# Swaps in a minibinder against a phage head-tail adaptor

The target was a phage head-tail adaptor from Clostridia.

Target sequence: MFNDTLIKIFSSSDSASYIKSIYADFQPYSKSIVFEDGFQIDITNRLFCDTDISITKDTFIEIENEKYKVMDIKKWDEHYEIYLYKLKRQV

Starting binder: NRLALYRYFLALVRKARREGKSKKEAAKTIVKTIRKVGGKSEEEAKELFRLLWLRVEVEALNKEYNQ

Modelled complex:
């Protein structure tokens, strides 16, 4: 685990300010869910960080000016493994 | 057909969210409907409900993010 990425933790999707920032290990990941009508959910990243009670499944995370929804948290003895859905900007 | 049933079950989930029902409350009726109308096992119906609920959550989040 190499925590070189600054992340900003938001309590909700519409919060104007983050509640906390920490350094975490931000990695690419690839998983897709494709629905019968062609709608698709892509998980493109996962995050490793020290255990932090402020991060829950309701949490949003901003990384490099992109916002992510926490989709799942795997809890290990001394750290979290977090799966991120990147919110899609519509043009 | 299968796509028409899929869209019907998706509409049920969307209706439950508009009515303010929790995931647990919505599951009580919608899983039963998926079993009966969709001819699915309990496990299959629960998984389809889970995926439909997740999809509607993602749709709502993306809409909110673009506001």
């Amino acid at each position: 685990m190499f925590n070189d990425t600054l992340i900003k933790i938001f309590s909700s999707s519409d919060s104007a300010s983050y509640i906390k920032s920490i350094y975490a290990d931000f990695q690419p990941y690839s998983k897709s869910i494709v629905f019968e009508d062609g709608f698709q959910i892509d998980i493109t990243n996962r995050l490793f960080c020290d255990t932090d009670i402020s991060i829950t499944k309701d949490t949003f995370i901003e990384i490099e000016n992109e916002k992510y929804k926490v989709m799942d948290i795997k809890k290990w003895d001394e750290h979290y493994e977090i799966y991120l859905y990147k919110l899609k900007r519509q043009v | 057909n299968r796509l028409a049933l899929y869209r019907y079950f998706l509409a049920l989930v969307r209706k439950a969210r508009r009515e303010g029902k929790s995931k647990k409350e919505a599951a009580k009726t919608i899983v039963k409907t998926i079993r009966k109308v969709g001819g699915k096992s309990e496990e299959e119906a629960k998984e389809l409900f889970r995926l439909l609920w997740l999809r509607v959550e993602v749709e709502a989040l993306n809409k909110e993010y673009n506001q």

All structures and binding outcomes here were computed, and only experiments could confirm them.

## Trial 1

Against the starting design, the L3Y/V58R variant lost heavily on predicted affinity. Binder Leu3 had rested against target Glu36 and Asp37, and binder Val58 against target Ile41 and Tyr85. No reliable pose emerged, but a long, charged arginine plausibly fitted that hydrophobic patch poorly. The start remained the current lead.

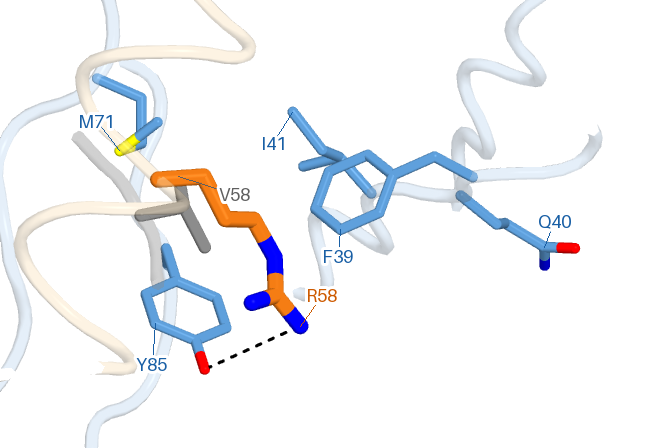
V58R, with the old side chain gray, the new one orange, and target residues including Ile41, Met71 and Tyr85 blue. Dashes in these pictures mark polar contacts in a single prediction; the text counts only contacts that most of the models share.

## Trial 2

Modelled with the target, the L51K/N62T variant seemed no different as a binder and was not kept. In helix 3, Lys51 retained leucine's packing on target Phe35 and traded target Ile33 for a hydrogen bond to the Val34 backbone. Binder Thr62 lost asparagine's hydrogen bonds to target Tyr85 and Lys88. The effects may have been small or offsetting.

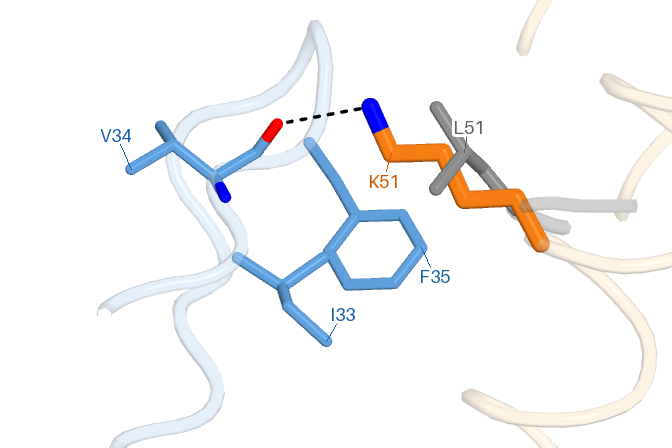
L51K beside target Ile33, Val34 and Phe35.

## Trial 3

The swaps L10P and E59K had no net effect on predicted binding and were dropped. Binder Leu10 had only grazed the target. Binder Lys59 lay against target Phe39 as glutamate had, suggesting that this contact used the side chain's carbon stretch more than its charge.

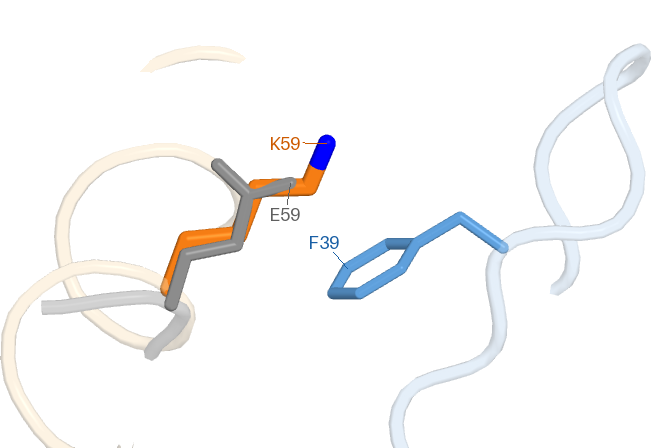
E59K beside target Phe39.

## Trial 4

With R55W, Y65W and N66L, the binder was expected to bind far less tightly. Binder Arg55 had packed against target Phe35 and Phe39 and formed a salt bridge with Asp37, while binder Tyr65 and Asn66 had held the target loop around Lys88 and Arg89. The variant could not be placed reliably, perhaps because both patches were disturbed at once.

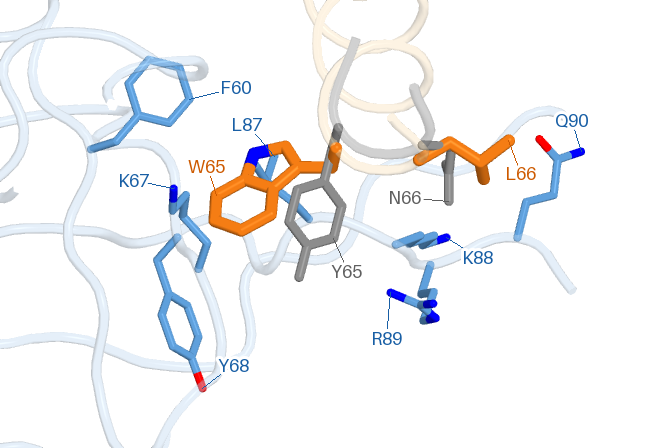
Y65W and N66L, laid onto the earlier pose, near target Lys67 and Leu87 to Gln90.

## Trial 5

Against the current lead, the L51V/L54A variant lost on predicted affinity. Binder Val51 reached target Phe35 but no longer Ile33. Binder Leu54 had covered target Ile41 and Met71, whereas alanine only brushed Met71. The shorter side chains probably left these hydrophobic strand residues less buried.

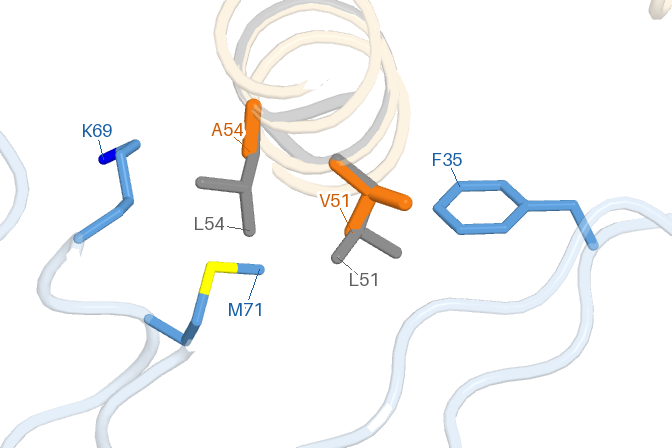
L51V and L54A near target Phe35, Lys69 and Met71, with the old binder laid onto the new pose.

## Trial 6

The modelled Y6F/N62H variant seemed to bind about as well as the current lead and was set aside. In helix 1, Phe6 kept tyrosine's contacts with target Phe35, Glu36 and Asp37, so the hydroxyl looked dispensable. Binder His62 preserved the hydrogen bond to target Tyr85 but not that to the Lys88 backbone.

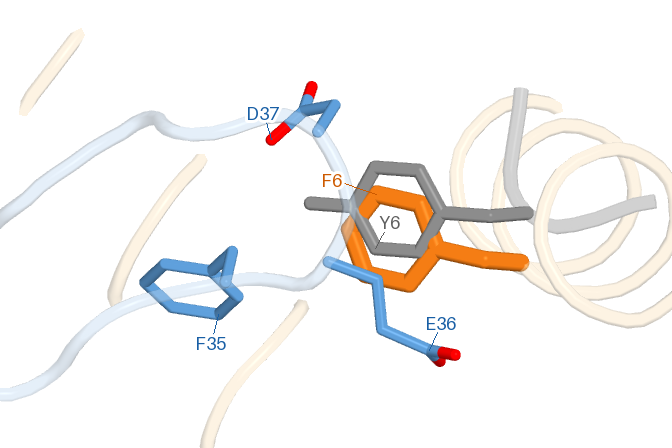
Y6F beside target Phe35, Glu36 and Asp37.

## Trial 7

The binder was changed by R7E, R55K and L61P, and predicted binding was severely impaired. There was no trustworthy pose to inspect. Proline may have distorted helix 3 where binder Leu61 had met target Phe60 and Lys69, and binder Lys55 may not have reproduced arginine's contacts despite sharing its charge.

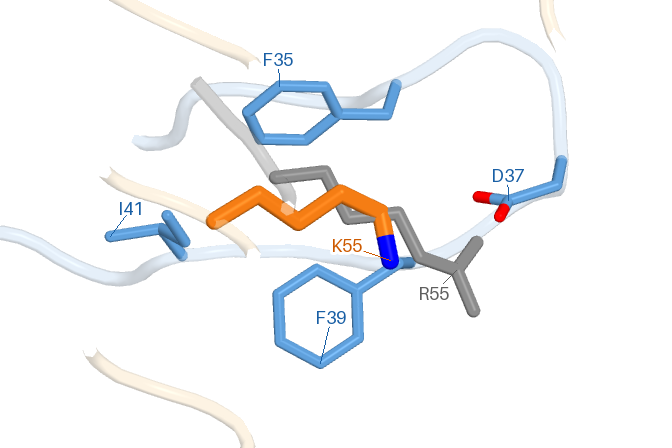
R55K among target Phe35, Asp37, Phe39 and Ile41.

## Trial 8

With L52A and E64V, the binder was expected to bind less tightly. Binder Val64 gave up glutamate's hydrogen bond to target Ser13. Binder Leu52 had only skimmed target Phe35, yet in this variant its neighbour Leu51 also came away from target Ile33 and Phe35. New contacts, including a salt bridge to target Lys69, apparently did not compensate.

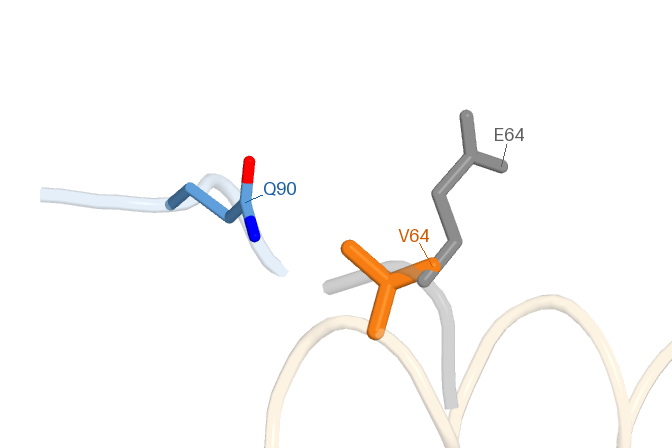
E64V near target Gln90, with the old binder laid onto the new pose.

## Trial 9

The Y6H/Y65E variant won on predicted affinity and became the current lead. Binder His6 kept the packing on target Phe35, Glu36 and Asp37, while binder Glu65 lost all of tyrosine's contacts. Elsewhere, binder Leu52 settled onto target Phe35 and binder Glu57 onto target Lys69, but binder Arg2 lost its salt bridge to target Glu36. These mixed changes did not readily explain the gain.

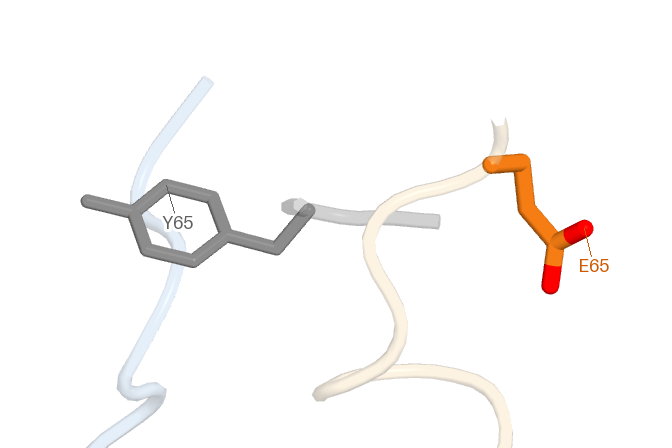
Y65E, with the old binder laid onto the new pose and no target residue near enough to draw.

## Trial 10

Modelled in the complex, the R55M/E57L variant seemed a much weaker binder. Binder Met55 still lay against target Phe35 and Phe39 but could not pair with Asp37, and binder Leu57 lost glutamate's salt bridge to target Lys69. Hydrophobic packing apparently could not stand in for these charge pairs.

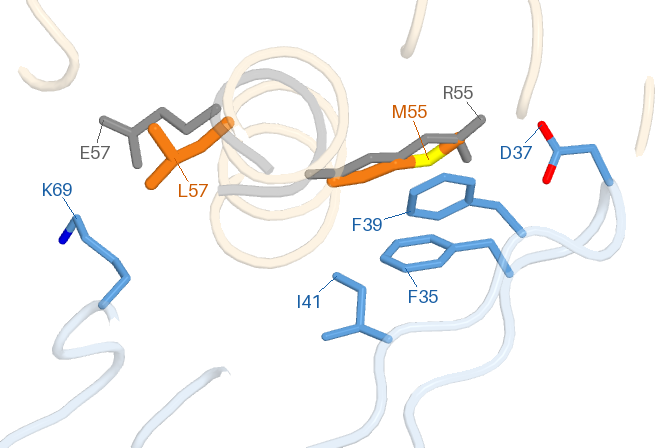
R55M and E57L with target Phe35, Asp37, Phe39 and Lys69.

## Trial 11

The swaps R50H and N62V impaired predicted binding. In the current lead, Arg50 had bonded to target Asp72 and the Met71 backbone, whereas histidine merely leaned on target Lys57. Binder Val62 lost the hydrogen bond to target Tyr85. Threonine had lost it too in a tied trial, so that bond alone was an incomplete explanation.

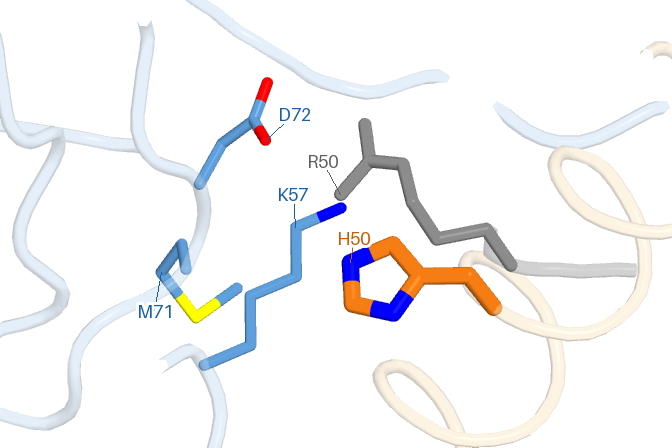
R50H near target Lys57, Met71 and Asp72.

## Trial 12

With R55W and E59L, the binder was expected to bind far less tightly. Both original residues had touched target Phe39, and the variant found no dependable pose. Tryptophan's bulk and its inability to form a salt bridge with target Asp37 were plausible causes.

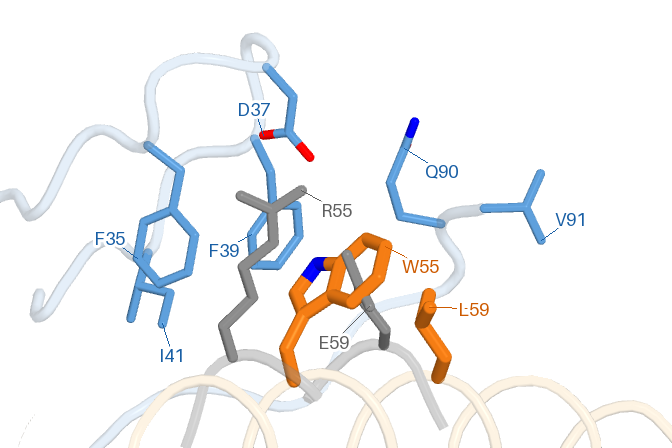
R55W and E59L with target residues including Phe35, Asp37 and Phe39.

## Trial 13

Against the current lead, the N62D/E64N variant won on predicted affinity, and both swaps were carried forward. Binder Asp62 kept the hydrogen bond to target Tyr85, adding packing on that residue and a bond to the Lys88 backbone. Its charge may also have suited this basic loop. Binder Asn64 gave up a salt bridge that glutamate had by then formed with target Arg89.

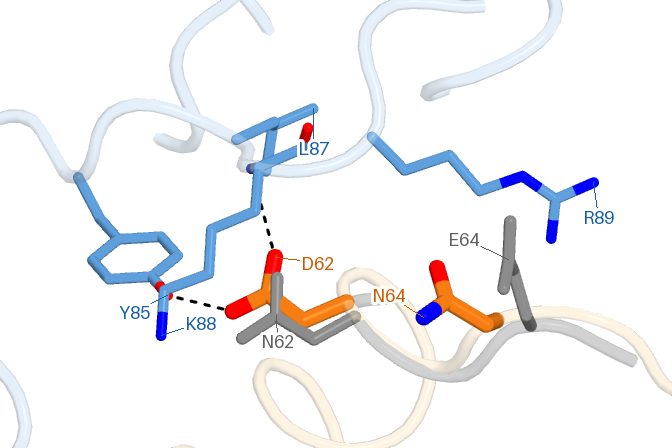
N62D and E64N near target Tyr85, Leu87, Lys88 and Arg89.

## Trial 14

The modelled K46R/L61A/E65Y variant seemed a stronger binder and became the current lead. The restored binder Tyr65 packed against target Ser13, Lys67 and Leu87 to Arg89, hydrogen-bonding to Arg89. Binder Ala61 kept only target Phe60 of leucine's partners but gained a backbone bond to target Ser13, so its smaller size may have let the helix settle closer. Binder position 46 made no lasting contact with either side chain.

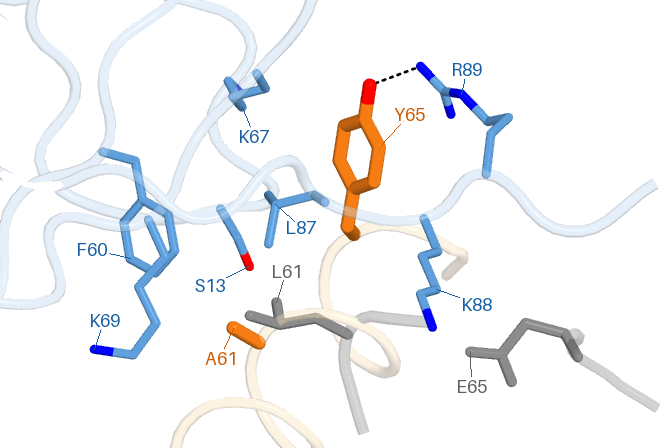
L61A and E65Y among target Ser13, Phe60, Lys67 and Leu87 to Arg89.

## Trial 15

The binder was changed by H6N and N64S, and predicted binding suffered. Binder Asn6 exchanged histidine's packing across target Phe35, Glu36 and Asp37 for a hydrogen bond to Glu36, while binder Ser64 came against target Asp14. Tyrosine, phenylalanine and histidine had all maintained that packing, which pointed to the missing ring.

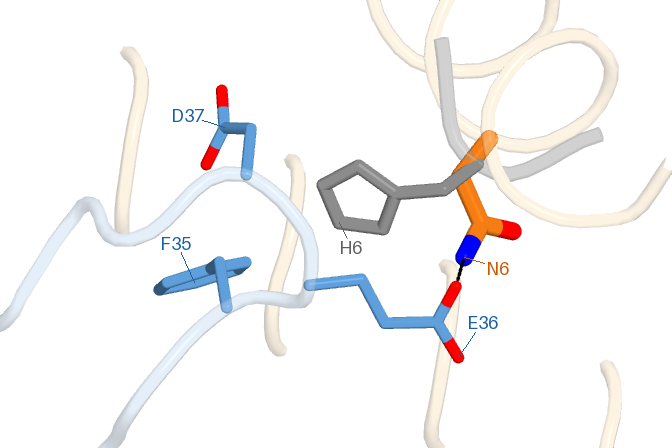
H6N beside target Phe35, Glu36 and Asp37.

## Trial 16

With H6F, R50D and R55Q, the binder was expected to bind less tightly. Binder Phe6 kept histidine's contacts, and binder position 50 now had no steady partner before or after its swap. Binder Gln55 reduced the salt bridge with target Asp37 to a hydrogen bond, a likely cost, though binder Leu3, Leu51 and Leu52 also lost packing.

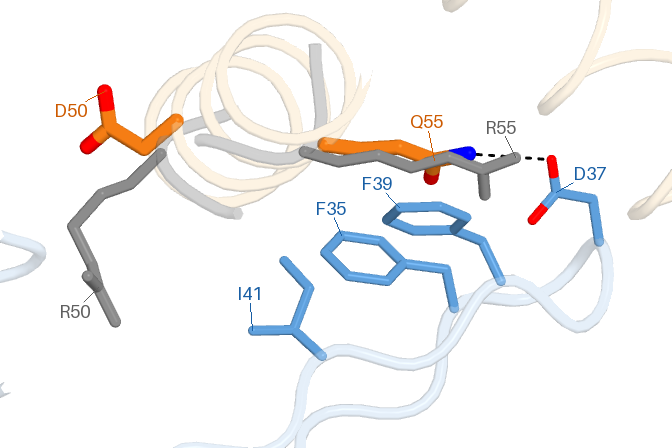
R55Q and R50D with target Phe35, Asp37, Phe39 and Ile41.

## Trial 17

Against the current lead, the L52A/N66D variant lost heavily on predicted affinity. Binder Ala52 scarcely reached target Phe35, where leucine had packed. Binder Asp66 kept a hydrogen bond to the target backbone at Gln90 but lost the one at Lys88, possibly because aspartate lacks asparagine's side-chain donor.

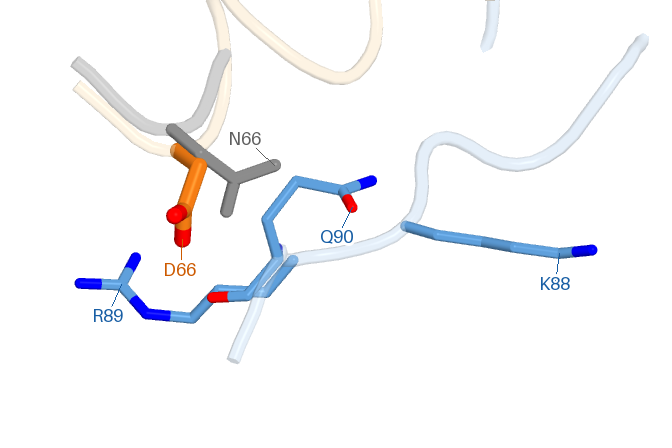
N66D beside target Lys88, Arg89 and Gln90.

## Trial 18

Modelled with the target, the V58Q/N66D variant seemed a much weaker binder. Binder Val58 had nestled among target Ile41, Lys69, Met71 and Tyr85, whereas the longer, polar glutamine kept only Tyr85. Binder Asp66 lost its bonds to the target backbone and just grazed Arg89. Either swap could have driven the loss.

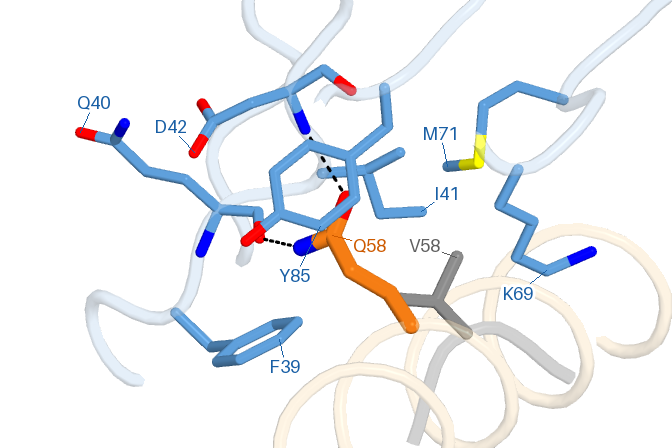
V58Q among target residues including Ile41, Lys69, Met71 and Tyr85.

## The final design and what the target wants

The best design came from trial 14 and was predicted to bind far better than the start. It carried Y6H, K46R, L61A, N62D and E64N, with position 65 back at tyrosine.

Final binder: NRLALHRYFLALVRKARREGKSKKEAAKTIVKTIRKVGGKSEEEARELFRLLWLRVEVEAADKNYNQ

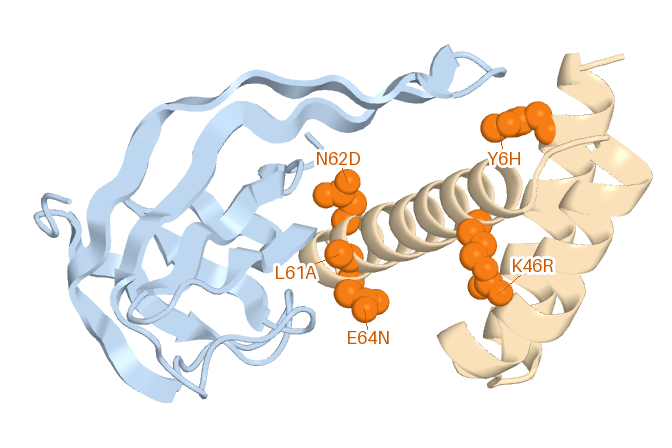
The final complex, with the target pale blue, the binder pale orange and side chains that differ from the start as orange spheres.

Swaps always came in groups, so preferences at single positions remained inferences. The predictions favored a hydrophobic face on binder helix 3: leucines at 51, 52 and 54 and a compact valine at 58, covering target Ile33, Phe35, Ile41, Met71 and Tyr85. Around target Phe35 and Asp37, they favored a ring at binder position 6 and arginine at 55, which supplied both packing and a salt bridge. Along target Tyr85 to Gln90, they favored binder Asp62, Tyr65 and Asn66, which combined packing with hydrogen bonds, beside a small Ala61. Binder position 59 appeared to tolerate either charge, and 64 needed no steady contact.

The predictions argued against replacing binder Arg55, shortening the leucines at 51, 52 and 54, or introducing a long polar residue at 58, proline at 61 or aspartate at 66.